# Nanobody substitutions against a Campylobacter HAD-IB family hydrolase

The target is a HAD-IB family hydrolase from Campylobacter, possibly a single domain of it.

Target sequence: MQSEIYAFFDFCETITNFQTLEAFLPIIKNCNPNYSEENNFKRRKEYSELDLQYPTYEVLIDCPIHKVKHKAKEFIYDRVLKNINNNILNKLFWHQDQGHIVAIVSGGLSIYIDEFANLYDIKHVVAVDLECQAGVFTGNIDGIHTMQERKLYKLSQIFDIRNIDLENSYAYSDCVSDIPLLSFVGNPYVVECGKDVRWAKLLNFNIIKGN

Starting nanobody, numbered sequentially along the chain: EVQLQASGGGLVQAGGSLRLSCAASGRTSYMILMAWFRQAPGKEREFVTAIGIDGSDTSYTDSVKGRFTISRDNAKNTVYLEMNSLKPEDTAVYYCATSPNLYDDTRYRPEGYNYWGQGTQVTVSS

All structures and binding effects described here are computed, and none is measured.

## Around the target's Leu81 and Tyr120

Step 1. The binder's Leu102, in CDR3, lies against the target's Leu81 and Lys82 and forms a backbone-to-backbone hydrogen bond with Leu81. What does p.Leu102Phe do?

Prediction: It comes out far behind the starting nanobody, which remains the working design. No reliable bound arrangement emerges. Both side chains are hydrophobic, so shape is the likely issue: a rigid ring may fit poorly where a branched chain sits.

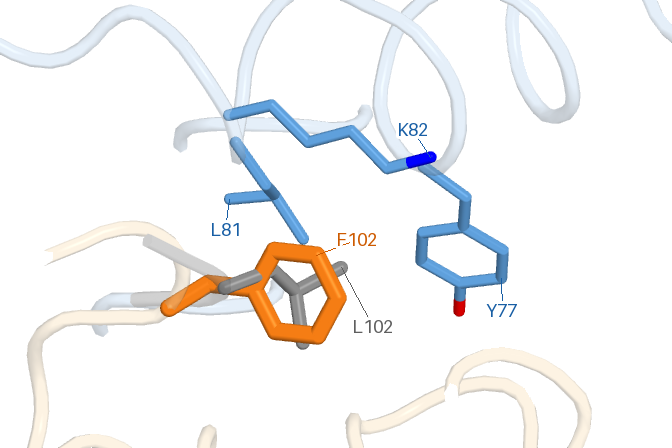
The substitution p.Leu102Phe beside Tyr77, Leu81 and Lys82, with the old side chain gray, the new one orange and the target's residues blue. In every panel, a dashed line is a polar contact in that particular model; only those that persist from model to model count as bonds in the text.

Step 2. Ile32 in the binder's CDR1 rests on the target's Tyr120, and Asp54 in CDR2 on the target's Tyr77. How does p.Ile32Met + p.Asp54Asn fare?

Prediction: The pair is expected to hurt and is dropped. The complex is too uncertain to show new contacts. Methionine is more flexible than isoleucine and asparagine removes a charge, but their effects cannot be separated.

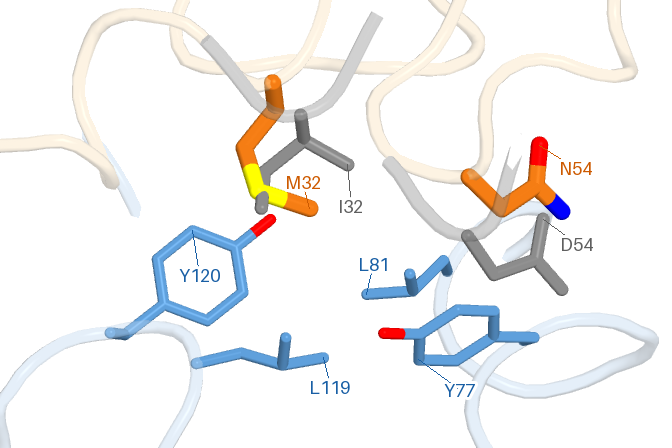
Close-up of p.Ile32Met + p.Asp54Asn with the target's Tyr77, Leu81, Leu119 and Tyr120.

Step 3. The binder's Asn101, in CDR3, only grazes the target's Leu81, Ile84, Asn86, Leu89 and Tyr120. What follows from p.Asn101Asp?

Prediction: A large predicted loss, with no dependable placement of the nanobody, so Asn101 stays. Aspartate has nearly the same shape, but its charge may be costly to shield from water among these mostly hydrophobic neighbours.

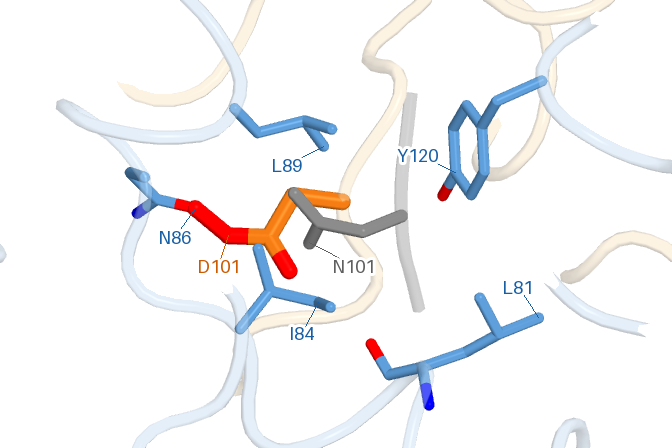
The site of p.Asn101Asp among the target's Leu81, Ile84, Asn86, Leu89 and Tyr120.

## CDR1 and CDR2 against the target's helices

Step 4. Arg27 in the binder's CDR1 hydrogen-bonds to the target's Gln96 and forms a salt bridge with its Asp97. What is the effect of p.Arg27His?

Prediction: It is predicted to weaken binding sharply and is discarded. Where the variant would sit is unclear. Histidine is shorter and usually uncharged, so it probably cannot replace arginine's link to Asp97.

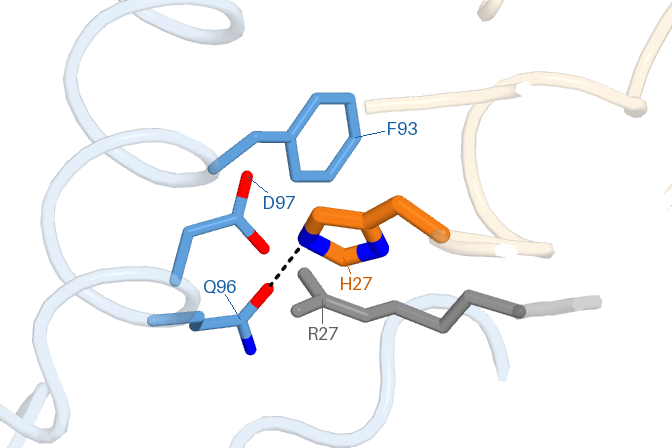
The substitution p.Arg27His near the target's Phe93, Gln96 and Asp97.

Step 5. The binder's Ile32 packs against the target's Tyr120. What happens with p.Ile32Phe?

Prediction: This variant falls far behind in the prediction, with no convincing complex, and isoleucine is retained. Aromatic rings can pair well, but only given room and a suitable angle, which this site may not offer.

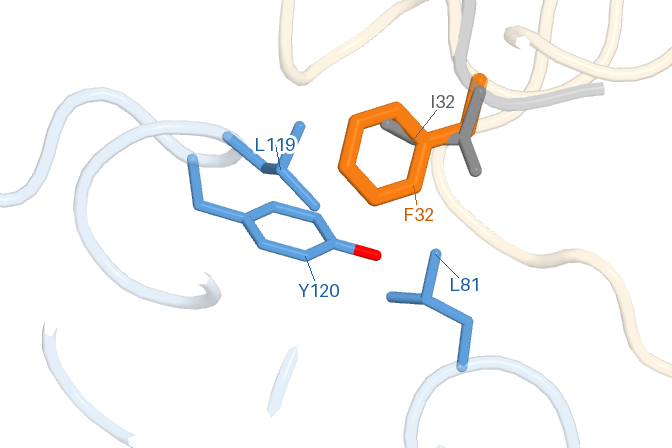
Close-up of p.Ile32Phe with the target's Leu81, Leu119 and Tyr120.

Step 6. The binder's Ile53, in CDR2, leans on the target's Tyr77, while Arg107 in CDR3 has no consistent partner on the target. Where does p.Ile53Ser + p.Arg107Phe land?

Prediction: The combination is predicted to be very harmful and is set aside. Its binding mode is unresolved. Serine offers Tyr77 much less hydrophobic surface, though the change at 107 could matter just as much.

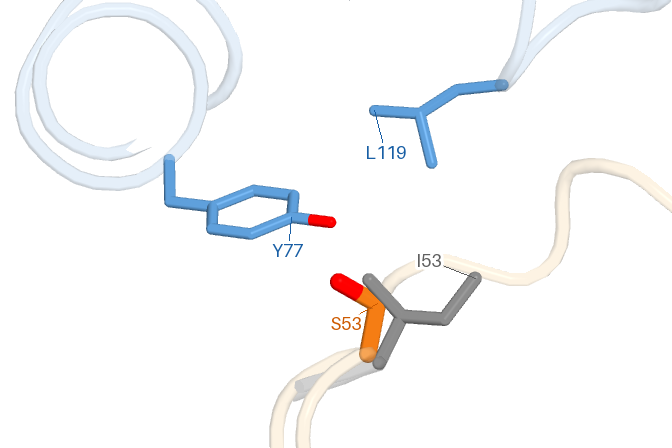
The p.Ile53Ser site by the target's Tyr77 and Leu119, with the variant superimposed on the earlier design's pose.

Step 7. Tyr30 in the binder's CDR1 packs against the target's Phe93 and hydrogen-bonds to its Asp97. How much does the hydroxyl matter, judging by p.Tyr30Phe?

Prediction: Removing it is expected to help, and this variant becomes the working design. Phe30 keeps the Phe93 contact without the hydrogen bond. Elsewhere, the binder's Ser29 gains a hydrogen bond to the backbone of the target's Leu119, and the binder's Tyr103 settles against the target's Lys82, although the binder's Glu1 now approaches the similarly charged Asp97. The ring seems to be what counts, and losing the hydroxyl may let the loops seat better.

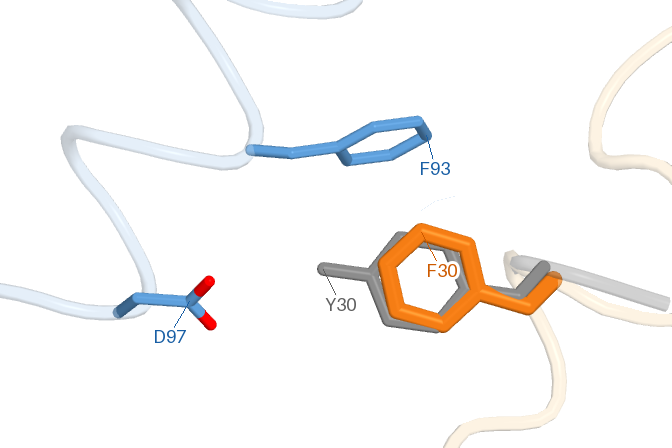
The substitution p.Tyr30Phe next to the target's Phe93 and Asp97.

Step 8. With Phe30 in place, the binder's Asp54 still rests on the target's Tyr77. What does p.Asp54His bring?

Prediction: It brings a large predicted loss, so the working design is unchanged. No trustworthy geometry is found for the complex. The histidine ring may be too bulky beside Tyr77, or may disturb the CDR2 turn.

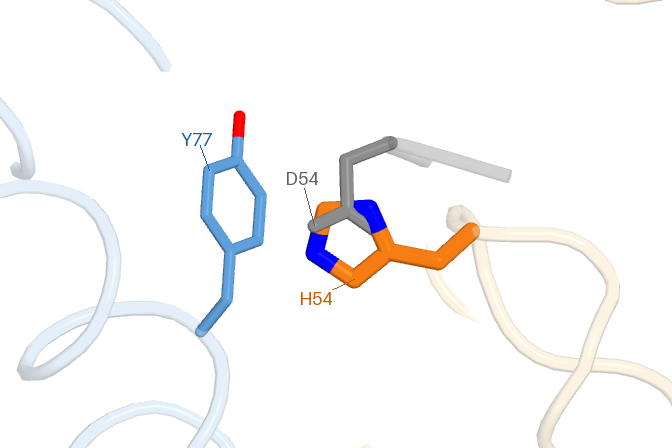
Close-up of p.Asp54His against the target's Tyr77.

## The target's Lys82 to Asn86 stretch, and Asp97

Step 9. The binder's Arg107 now lies close to the target's Lys82, and both are positive. What comes of p.Arg107Ile?

Prediction: The substitution is expected to hurt badly, leaves the bound position in doubt and is not kept. The contacts do not explain this, since removing a repulsion should be favorable. Arg107 may instead support the shape of CDR3, which would also fit step 6.

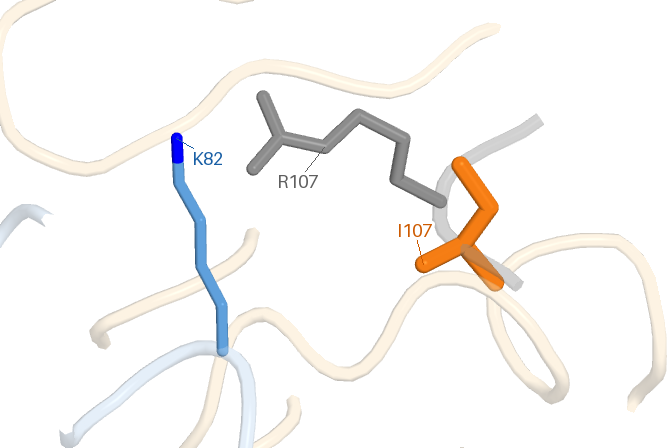
The substitution p.Arg107Ile near the target's Lys82.

Step 10. The binder's Arg27 touches and hydrogen-bonds to the target's Gln96 and pairs with its Asp97. In CDR3, Tyr103 covers the target's Lys82, Ile84 and Asn86, hydrogen-bonding to the backbone of the latter two. How does p.Arg27Asn + p.Tyr103Glu compare with the working design?

Prediction: It comes out far behind and is abandoned, with no credible docking to inspect. Asparagine cannot make a salt bridge, and glutamate may be repelled by backbone carbonyl oxygens. Either could be responsible.

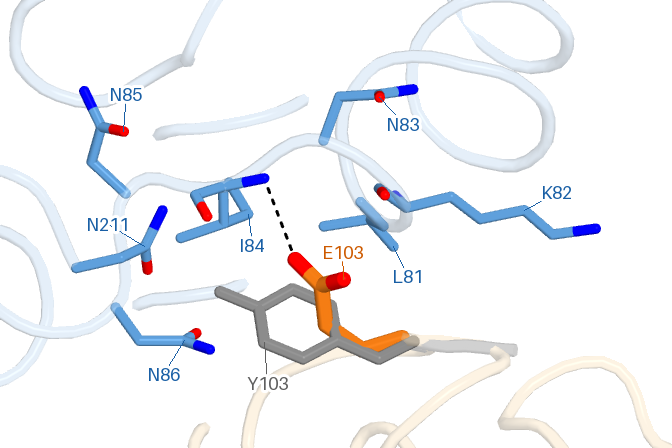
The p.Tyr103Glu site with the target's residues Leu81 through Asn86, and Asn211.

Step 11. The binder's Arg27 still engages the target's Gln96 and Asp97. What about p.Arg27Ala by itself?

Prediction: Alanine is predicted to weaken binding greatly, and Arg27 stays. Again the nanobody has no well-defined position. A methyl group is unlikely to cause crowding, so the shared problem with histidine, asparagine and alanine is probably the missing reach and positive charge.

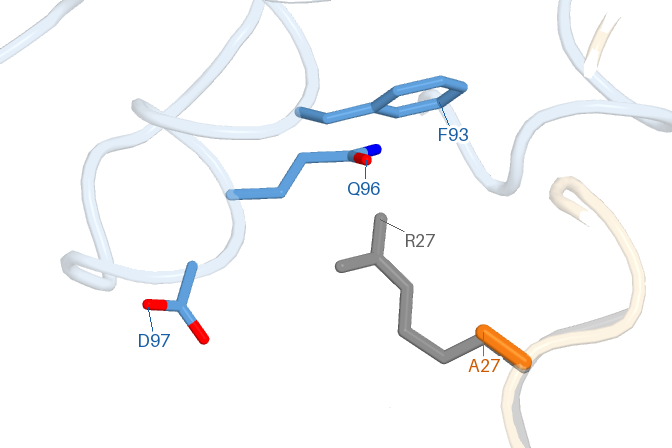
Close-up of p.Arg27Ala with the target's Phe93, Gln96 and Asp97.

Step 12. The binder's Tyr103 spans the target's Lys82, Ile84 and Asn86, with hydrogen bonds to the backbone there. What is the result of p.Tyr103Asn?

Prediction: A large predicted gain makes this the new working design. Asn103 hydrogen-bonds to the backbone of the target's Asn83 and Ile84, and the binder's Asn101 now packs on Ile84 and hydrogen-bonds to Asn86. The binder's Glu1 and Arg107 no longer sit near like charges on the target, while its Asp104 loses a salt bridge to Lys82. A compact, neutral amide can both donate and accept hydrogen bonds, and probably lets CDR3 nestle closer to this target loop.

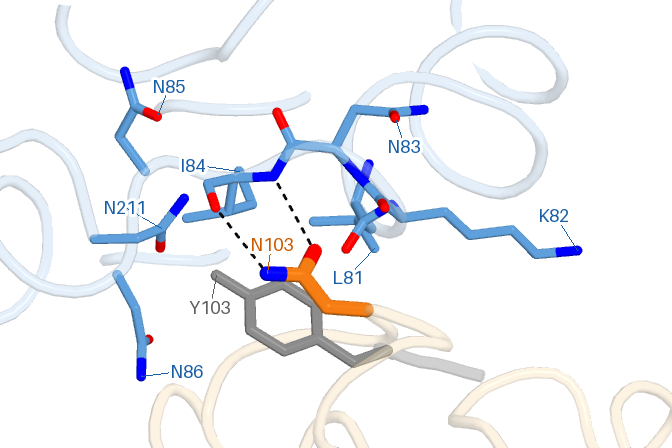
The substitution p.Tyr103Asn alongside the target's residues Leu81 through Asn86, and Asn211.

## Across the face from Tyr77 to Tyr120

Step 13. The binder's Ser29, in CDR1, touches the target's Tyr120 and hydrogen-bonds to the backbone of its Leu119. Does p.Ser29Ala make a difference?

Prediction: It is predicted to be harmless but no real improvement, so serine is kept. Ala29 still touches Tyr120 and lacks the hydrogen bond. That bond apparently adds little, perhaps because water serves about as well as a partner.

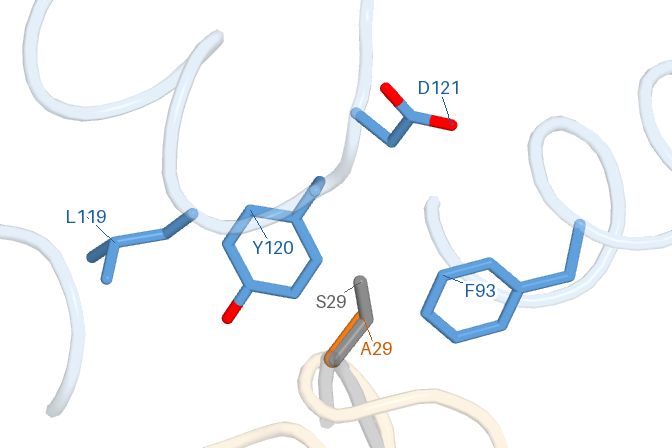
Close-up of p.Ser29Ala with the target's Phe93, Leu119, Tyr120 and Asp121.

Step 14. Asn114 in the binder's CDR3 just brushes the target's Asn90. What does p.Asn114Gly change?

Prediction: The two designs come out about level, and the working design keeps Asn114. Glycine makes no lasting contact with the target, which suggests that the original touch contributes little.

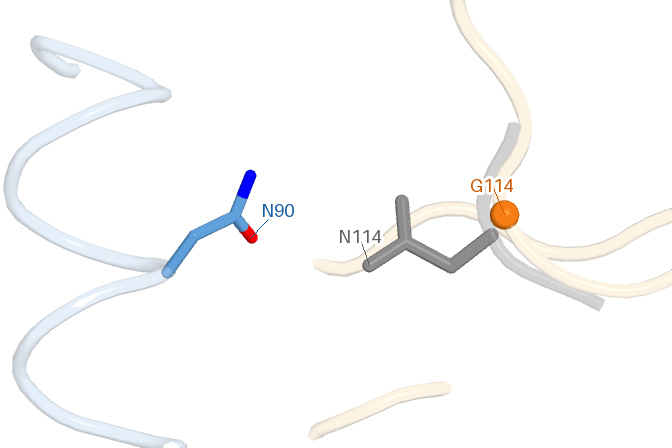
The substitution p.Asn114Gly near the target's Asn90.

Step 15. The binder's Asp54 rests on the target's Tyr77 and now sits near its negatively charged Asp78. The binder's Asp104, in CDR3, scarcely meets the target's Lys82. How does p.Asp54Thr + p.Asp104Glu turn out?

Prediction: The pair is predicted to strengthen binding, and both substitutions enter the working design. Thr54 keeps the Tyr77 contact without placing a charge by Asp78, while Glu104 still only skims Lys82. Relief of repulsion is plausible, but neither substitution is tested alone. Neutrality at 54 is also no guarantee, given histidine in step 8 and the asparagine-containing pair in step 2.

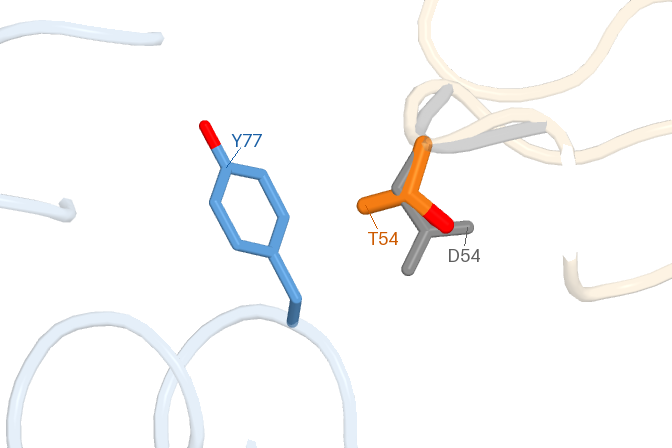
Close-up of p.Asp54Thr against the target's Tyr77.

Step 16. Asp57 in the binder's CDR2 forms a salt bridge with the target's Lys82. The binder's Leu102 packs on that lysine and on Leu81, whose backbone it bonds. What is the outcome of p.Asp57Thr + p.Leu102Val?

Prediction: Together they are expected to hurt severely, and neither is carried forward. Thr57 has no stable contact with the target, whereas Val102 keeps leucine's partners and backbone bond. The lost salt bridge is the visible suspect, although the shorter valine could also pack less well.

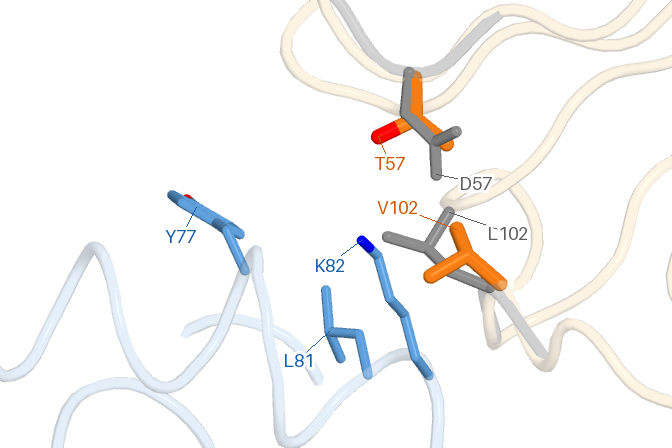
The substitutions p.Asp57Thr + p.Leu102Val with the target's Tyr77, Leu81 and Lys82.

Step 17. The binder's Ile32 remains against the target's Tyr120. What does p.Ile32Ser do there?

Prediction: Serine comes out far behind in the prediction and is rejected. It makes only glancing contact with the target's Leu119 and Tyr120, and a new salt bridge from the binder's Glu104 to the target's Lys82 does not compensate. Taken with phenylalanine and the methionine-containing pair, this suggests that the site needs both isoleucine's hydrophobic surface and its compact shape.

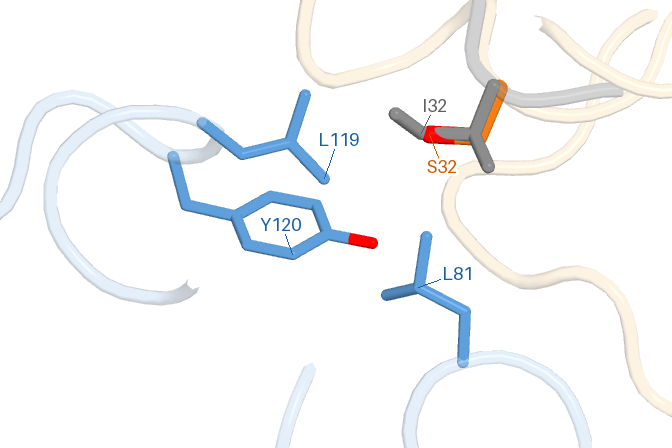
Close-up of p.Ile32Ser with the target's Leu81, Leu119 and Tyr120.

Step 18. The binder's Phe30 lies on the target's Phe93, and its Leu102 on the target's Leu81 and Lys82, backbone-bonded to Leu81. How does p.Phe30Lys + p.Leu102Phe perform?

Prediction: The pair is predicted to be very harmful, and the working design stands. Both new residues keep their predecessors' contacts, but the binder's Ser29 loses its bond to the target's Leu119. Step 13 suggests that this alone is too little to explain the result. Phe102 is unfavorable by itself in step 1, so it may be enough here, and the effect of Lys30 remains unknown.

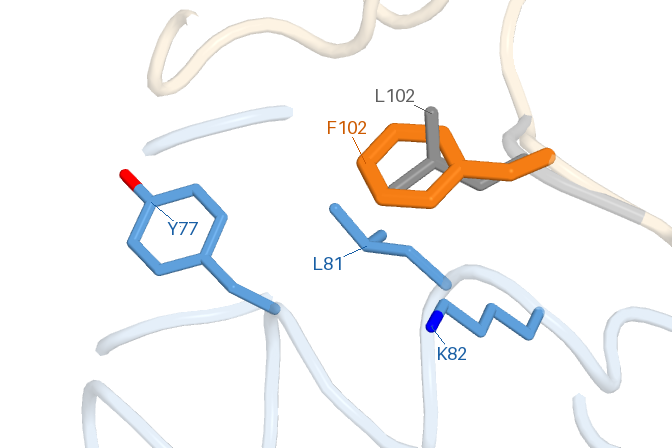
The p.Leu102Phe site with the target's Tyr77, Leu81 and Lys82.

## The whole interface

The best design is the one from step 15, carrying p.Tyr30Phe + p.Asp54Thr + p.Tyr103Asn + p.Asp104Glu. It comes out far ahead of the starting nanobody in the prediction, and its interface is modelled with confidence.

Final sequence: EVQLQASGGGLVQAGGSLRLSCAASGRTSFMILMAWFRQAPGKEREFVTAIGITGSDTSYTDSVKGRFTISRDNAKNTVYLEMNSLKPEDTAVYYCATSPNLNEDTRYRPEGYNYWGQGTQVTVSS

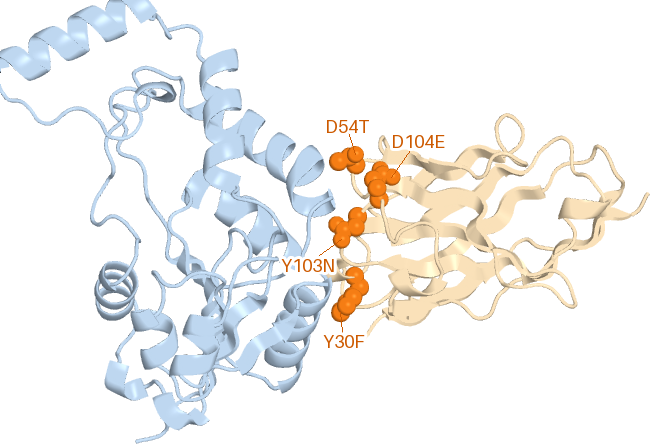
The whole final complex, with the target pale blue, the binder pale orange and the side chains that differ from the start as orange spheres.

On the target's aromatic residues, the predictions favor well-fitted hydrophobic side chains from the binder: Phe30 and Pro100 on Phe93, Ile32 on Tyr120, and Ile53 on Tyr77. Pro100, never varied, also touches the target's Leu89 and makes a backbone hydrogen bond to Tyr120. The binder's Leu102 suits the target's Leu81 and Lys82. Along the target's Asn83, Ile84 and Asn86, small neutral amides are preferred at binder positions 101 and 103.

The predictions also favor a long, positive side chain at binder position 27, reaching the target's Gln96 and Asp97. With less certainty, because the evidence comes from paired substitutions, they favor Asp57 opposite the target's Lys82 and a small, neutral Thr54 near its Tyr77 and Asp78. Binder position 29 tolerates alanine, and 114 glycine.

What the predictions disfavor is a ring at binder position 32, 54 or 102, a small polar residue at 32, a negative charge at 101, and the replacement of Arg27. They also argue against a hydrophobic residue in place of Arg107, even though it has no steady contact with the target.